The target is a DNA-binding response regulator of the LytR/AlgR family from Flavobacteriaceae. The site is a patch of strands, helices and loops where greasy side chains lie among polar ones, and the binder is a nanobody, numbered sequentially along its chain. Every structure and binding outcome here is a computer prediction, with nothing measured.

Target sequence: MKNLIIAFSGKNKIQYIQGLKDYLKIYVSHSPKPILTLMSFREINDKVSSQQFFRVHKSFIINASHIEAIQKSKIIIGKIRIPIGESYRADFLHRLGLK

Starting nanobody: QVQLQESGGGLVQPGGSLRLSCAASGRIGGIVSMSWFRQAPGKEREFVAVAYRVRGRTFYADSVQGRFTVSRDDAKNTVYLQMNSLKPEDTAVYYCAILALLPDDVAYRYWGQGTQVTVSS

Modelled complex:
Amino acid sequence: MKNLIIAFSGKNKIQYIQGLKDYLKIYVSHSPKPILTLMSFREINDKVSSQQFFRVHKSFIINASHIEAIQKSKIIIGKIRIPIGESYRADFLHRLGLK
Amino acid sequence: QVQLQESGGGLVQPGGSLRLSCAASGRIGGIVSMSWFRQAPGKEREFVAVAYRVRGRTFYADSVQGRFTVSRDDAKNTVYLQMNSLKPEDTAVYYCAILALLPDDVAYRYWGQGTQVTVSS
């Protein structure tokens, strides 16, 4: 069931967003299935706060409130290890105050 | 190795104010962010506010925007949450959380034990 209104009503439940060729997968807390939507990263960036949602890879936006760890080039959110893309690393670390 | 000590919870009437504190101690290389979350009975824990290391960089959940103010004292490794205009729906256990650097250039999130805030109508 597509439930885009619920996802944007509770943005803090969004853990991360994965981009595919034709859609985004929006992963929310305590749901095994992502919400699928025909949106670009540009469009989703207009819907979420850049103070909390960070583009970390060509294929990933993460919610910083769900970061459990950062280890080398990986961000740990739940059981998922999300890569930090080389061209995104400097900006990501700067926004976190690490660089 | 990292310990968080929360304080300042209690009972308050609607429209009242409370100030929460949370001090971090232990072996910390730095603190990336200091945050508040809350969990009401029967609900999932939700984000409330975050203060990043860069001064003035804060962010709030929509439900508390304009009523709550987060701040941090980096000299004391302490985060505060000033809660004004409290409503019954703010009743929850409030958790302090930090995203902390450890000596090996890794970062981990650490959680406090929580402090109860009850807004009674």

The starting design is the first baseline, and each variant is built on the best design so far. Swaps always refer to the nanobody.

Val32Ile+Tyr52Phe+Tyr108Pro comes first, and predicted binding worsens sharply. In the baseline, CDR1's Val32 rests on target Leu96 and Leu98, CDR2's Tyr52 hydrogen-bonds to target Gln51 and Gln52, and CDR3's Tyr108 to target Gln71. Phenylalanine lacks the hydroxyl and proline constrains the backbone, but the variant has no reliable pose to show which matters.

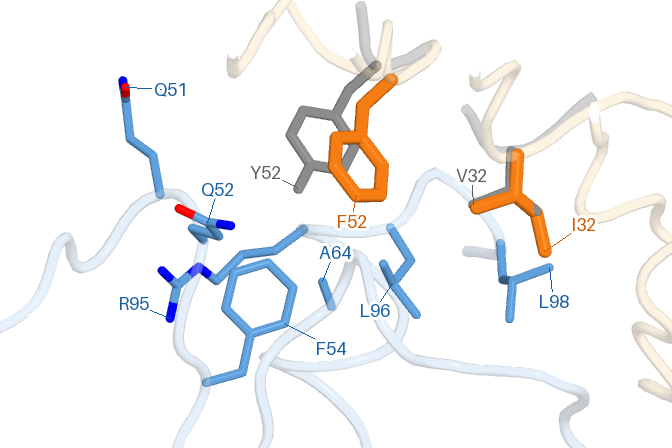
Tyr52Phe and Val32Ile near target Gln51, Gln52, Leu96 and Leu98, with old side chains gray, new ones orange and target residues blue. Here and below, any dashes link polar atoms that lie close in one sampled model; the text counts only contacts that most of the models share.

Arg57Lys+Ala107Thr likely makes the nanobody neither tighter nor looser. In CDR2, lysine gives up arginine's hydrogen bond to the backbone of target Arg95 and only grazes target Gln51. In CDR3, threonine keeps alanine's packing and backbone hydrogen bond with target Ile70, a bond that needs no particular side chain.

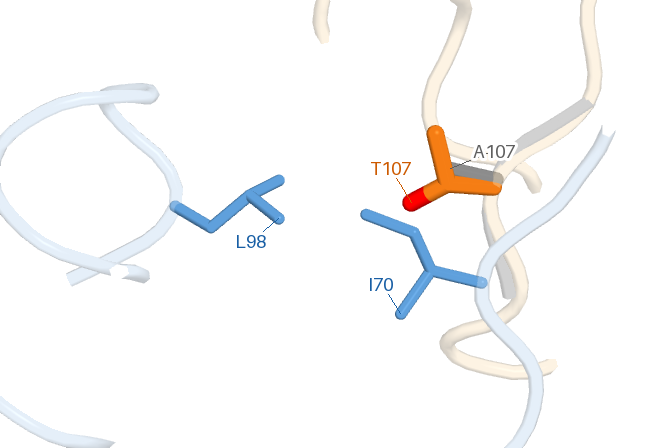
Ala107Thr beside target Ile70 and Leu98.

Between the baseline and Tyr52Leu+Arg57Tyr, the better predicted binder is the baseline, by far. These CDR2 swaps remove the groups that bond to target Gln51, Gln52 and Arg95, and no trustworthy pose emerges. Since the Arg95 bond has just proved expendable, losing the ring at 52 is a plausible cause, though a bulky Tyr57 could also interfere.

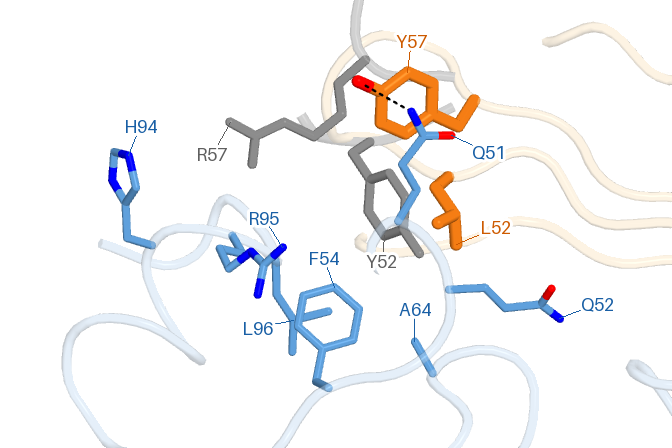
Tyr52Leu and Arg57Tyr near target Gln51, Gln52 and Arg95.

With Val32Ile+Arg55Glu, predicted binding holds. Isoleucine sits on target Leu96 and Leu98 just as valine does, and CDR2 position 55 has no lasting contact with either charge. The baseline stays.

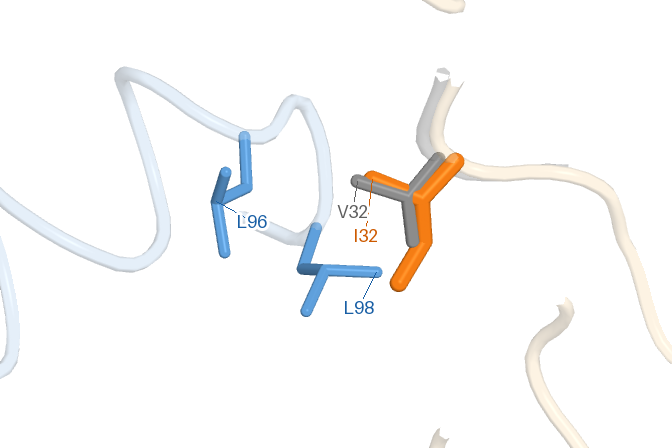
Val32Ile beside target Leu96 and Leu98.

Val32Ile+Tyr108Lys likely makes a tighter binder, and both swaps enter the baseline. Ile32 again covers the target leucines. Lys108 trades tyrosine's packing on target Ala69 and bond to Gln71 for a light touch on Glu68 and Ala69. A positive charge near that glutamate might help, but the contacts don't explain the gain.

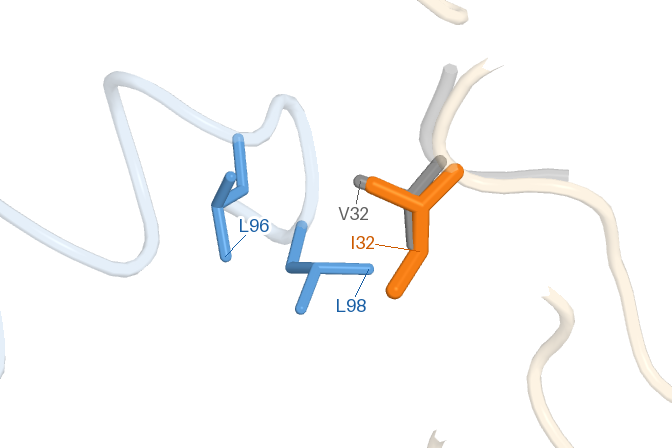
Val32Ile against target Leu96 and Leu98.

Set against Val106Thr+Arg109Asn, the baseline is predicted to bind far better. In CDR3, Thr106 leans on target Gln71 more than valine does. Asn109 keeps the packing and backbone bond with target Glu68, but loses arginine's hydrogen bonds to the backbone of target Ala64 and Ile67. Arginine's long reach and spread of hydrogen-bond donors suit backbone carbonyls, and asparagine is probably too short.

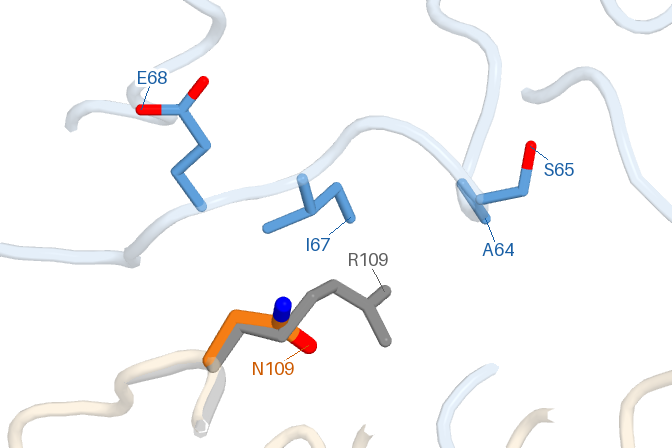
Arg109Asn near target Ala64, Ile67 and Glu68.

Next is Val54Ala+Ala107Val, and predicted binding improves, so both are kept. Shrinking CDR2 position 54 removes a faint contact with target Gly97, while the neighboring Arg53 gains a hydrogen bond to that glycine's backbone. Val107 retains the bond to target Ile70 and offers it a larger greasy surface. Either change could be responsible.

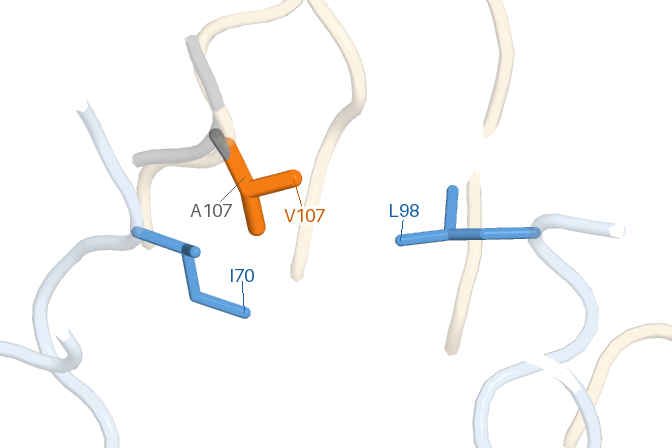
Ala107Val beside target Ile70 and Leu98.

Gly29Ser+Gly30Ile+Tyr52Trp is expected to tighten binding, and all three carry forward. In CDR1, Ser29 stays clear of the target, while Ile30 reaches target Leu98, which glycine does not, and the nanobody's Leu101 eases off it. Trp52 exchanges tyrosine's bond to target Gln52 for packing against target Phe54, Ala64 and Leu96. A broad ring suits that hydrophobic cluster, though Ile30 may share the credit.

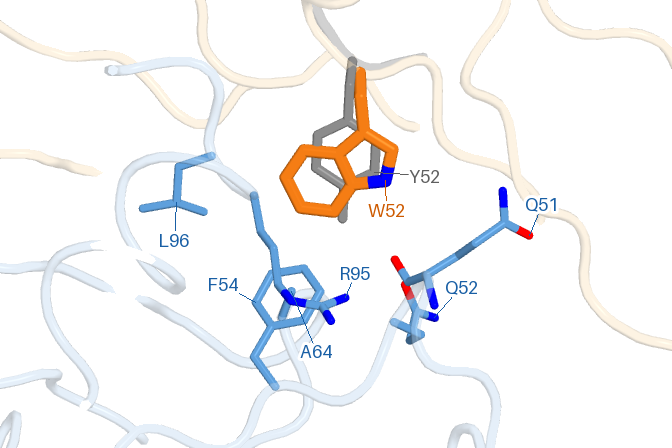
Tyr52Trp among target Gln52, Phe54, Ala64 and Leu96.

Of the baseline and Ile30Phe+Leu99Val+Leu101Gly, the baseline is much the stronger predicted binder. Phe30 still meets target Leu98, but in CDR3 the shorter Val99 hardly reaches target Ile67, and Gly101 loses leucine's slight touch on Leu98. Framework residues Phe37 and Phe47 also let go of target Ser65 and Gln52, respectively. Trimming CDR3's hydrophobic side chains may unsettle the wider fit.

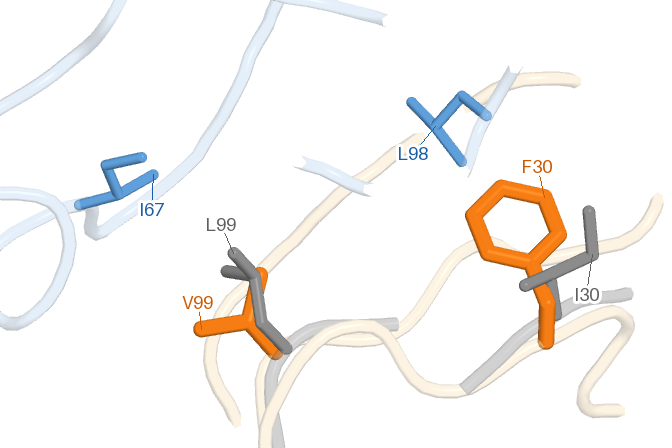
Ile30Phe and Leu99Val beside target Leu98 and Ile67.

For Arg53Phe+Val107Thr+Arg109Leu, modelled binding drops steeply. Phe53 cannot make arginine's bond to target Gly97, and Leu109 holds on to target Glu68 but loses the bonds to Ala64 and Ile67. Thr107 keeps valine's contacts with target Ile70, which points toward the lost arginines. Trp52 also slips off target Phe54.

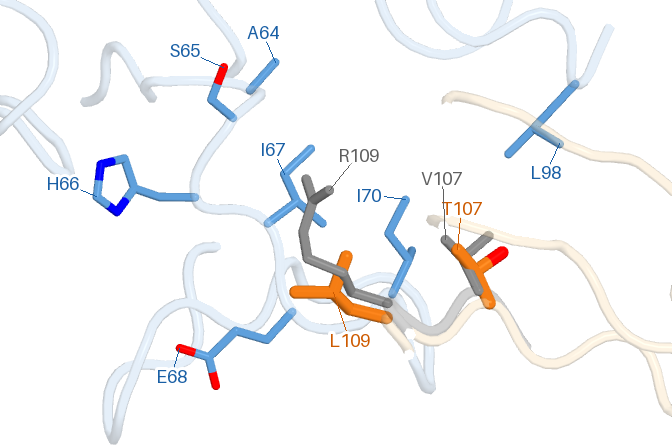
Arg109Leu and Val107Thr near target Ala64, Ile67, Glu68 and Ile70.

Ile32Arg+Leu101Lys+Arg109Tyr likely makes a far looser binder. It puts charges where hydrophobic side chains face target Leu96 and Leu98, and a rigid ring where arginine bonds to the target backbone. Each looks unfavorable, but with no dependable pose they can't be told apart.

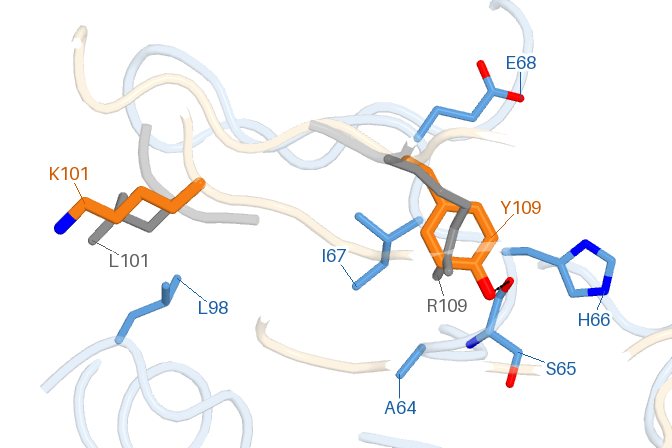
Arg109Tyr and Leu101Lys near target Ala64, Ile67, Glu68 and Leu98.

Comparing Trp52Phe+Val107Ala with the baseline, the prediction strongly favors the baseline. Phe52 retains target Ala64 but falls short of Phe54 and Leu96, and the nanobody's Phe37, Phe47 and Phe59 each lose some packing. Ala107 still binds against target Ile70, with less surface to offer. The smaller ring at 52 is the more visible loss, though both swaps remove bulk.

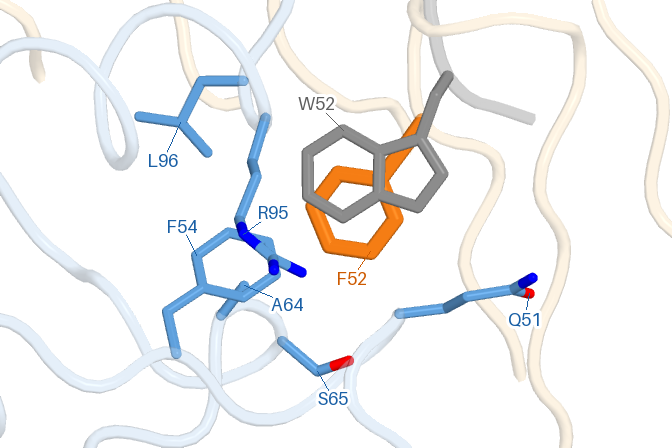
Trp52Phe near target Phe54, Ala64 and Leu96.

Ser33Glu+Asp104Ser+Lys108Tyr leaves predicted binding level, and the baseline stands. CDR1's Glu33 brushes target Ala64, CDR3 position 104 remains out of contact, and Tyr108 settles back on target Ala69. Trp52 and Arg55 gain bonds to target Gln52 and His94, while some framework packing fades. In this setting, lysine at 108 appears to be optional.

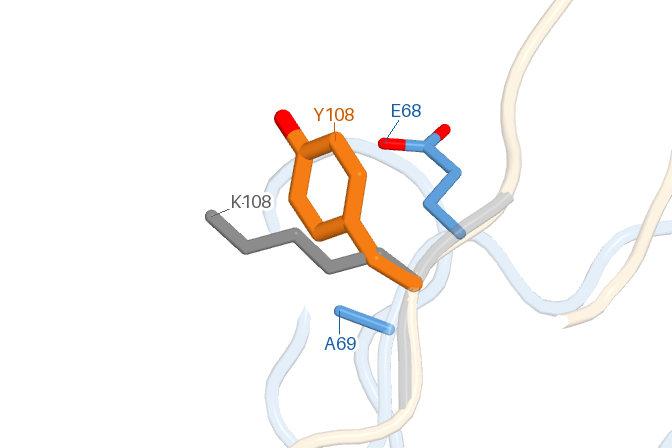
Lys108Tyr beside target Glu68 and Ala69.

Phe59Leu+Arg109Leu is expected to loosen binding greatly. In CDR2, phenylalanine spans target Ser49, Gln51 and Gln52, whereas leucine reaches only Gln52. Leu109 again lacks the bonds to target Ala64 and Ile67, and Trp52 loses target Phe54. A new bond from Arg57 to the backbone of target Gln51 evidently doesn't compensate.

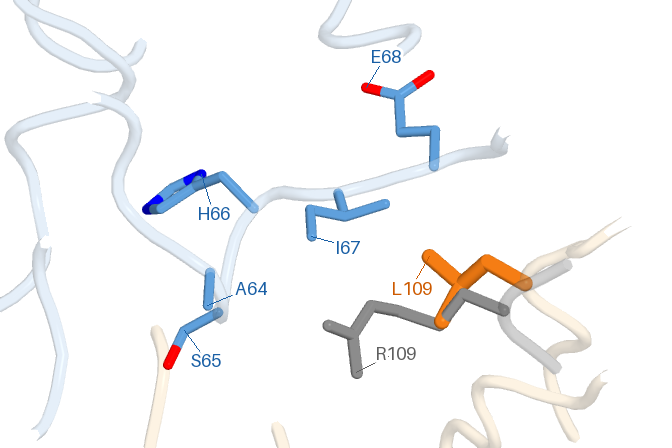
Arg109Leu near target Ala64, Ile67 and Glu68.

Between the baseline and Ile30Val+Val107Ile, neither is the better predicted binder, so nothing is adopted. Position 30 still lies on target Leu98, and 107 keeps its packing and backbone bond with target Ile70. Both spots seem content with either branched hydrophobic residue.

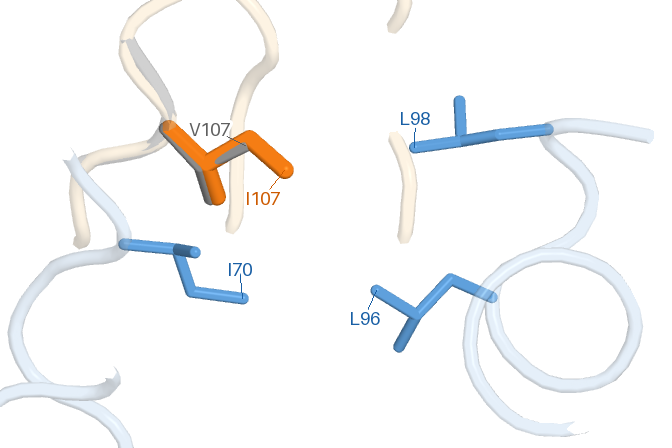
Val107Ile near target Ile70, Leu96 and Leu98.

With Leu99Tyr+Arg109Tyr, computed binding falls a long way. The baseline's Leu99 and Arg109 both engage target Ile67, through packing and a backbone bond respectively. Tyrosines may crowd that spot, but there is no credible pose to confirm it.

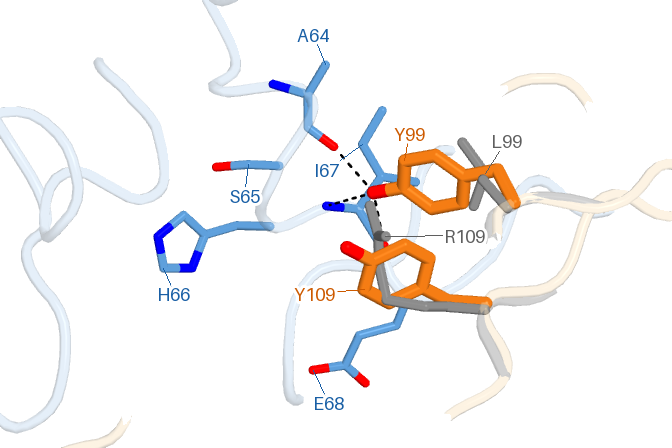
Arg109Tyr and Leu99Tyr near target Ala64, Ile67 and Glu68.

Arg57Gly+Phe59Tyr likely leaves the nanobody about as tight as the baseline, which stays. Glycine forfeits the bond to target Arg95, again at no apparent cost. Tyr59 covers target Ser49, Gln51 and Gln52 as phenylalanine does, suggesting that a flat ring is what suits this polar surface.

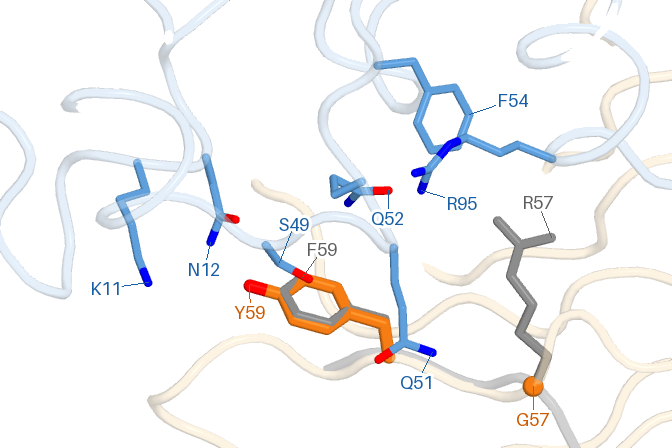
Phe59Tyr and Arg57Gly near target Ser49, Gln51, Gln52 and Arg95.

Of the baseline and Ser33Asp+Arg55Glu, the prediction prefers neither. Neither position has a stable target contact in the baseline. Asp33 adds none and Glu55 only skims target His94, so these acids have little to act on.

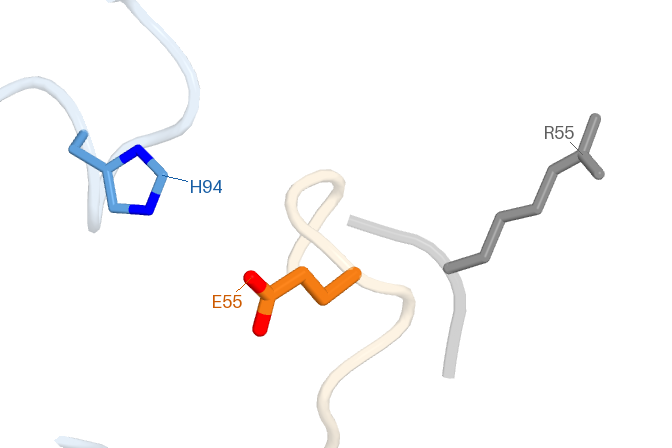
Arg55Glu beside target His94.

The best design overall is the starting nanobody with Gly29Ser+Gly30Ile+Val32Ile+Tyr52Trp+Val54Ala+Ala107Val+Tyr108Lys. It is predicted to bind far better than the start, with a confidently modelled interface.

Final nanobody: QVQLQESGGGLVQPGGSLRLSCAASGRISIIISMSWFRQAPGKEREFVAVAWRARGRTFYADSVQGRFTVSRDDAKNTVYLQMNSLKPEDTAVYYCAILALLPDDVVKRYWGQGTQVTVSS

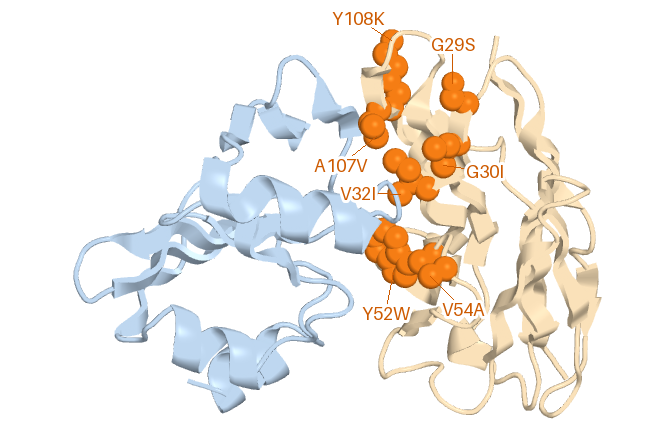
The final complex, with the target pale blue, the nanobody pale orange and side chains that differ from the start as orange spheres.

For this target, the predictions favor hydrophobic cover anchored by hydrogen bonds to the target's backbone. That means tryptophan at nanobody position 52 against target Phe54, Ala64 and Leu96, valine or isoleucine at 30 and 32 over the target leucines, leucine at 99 on target Ile67, and valine or isoleucine at 107 on target Ile70. Arginine at 109 bonds to the backbone of target Ala64 and Ile67, and every variant replacing it fares far worse, though always alongside other swaps. The predictions also favor keeping Arg53 by target Gly97 and an aromatic ring at 59 over target Ser49, Gln51 and Gln52. Framework Phe37, Glu44 and Phe47 contribute contacts but are untested.

Positions 33, 55, 57 and 104 look more forgiving, and 108 accepts lysine or tyrosine. The changes to avoid, judging from combined swaps, are replacing Arg109, shrinking the side chain at 52 or 59, resizing Leu99, and putting charge against target Leu96 and Leu98.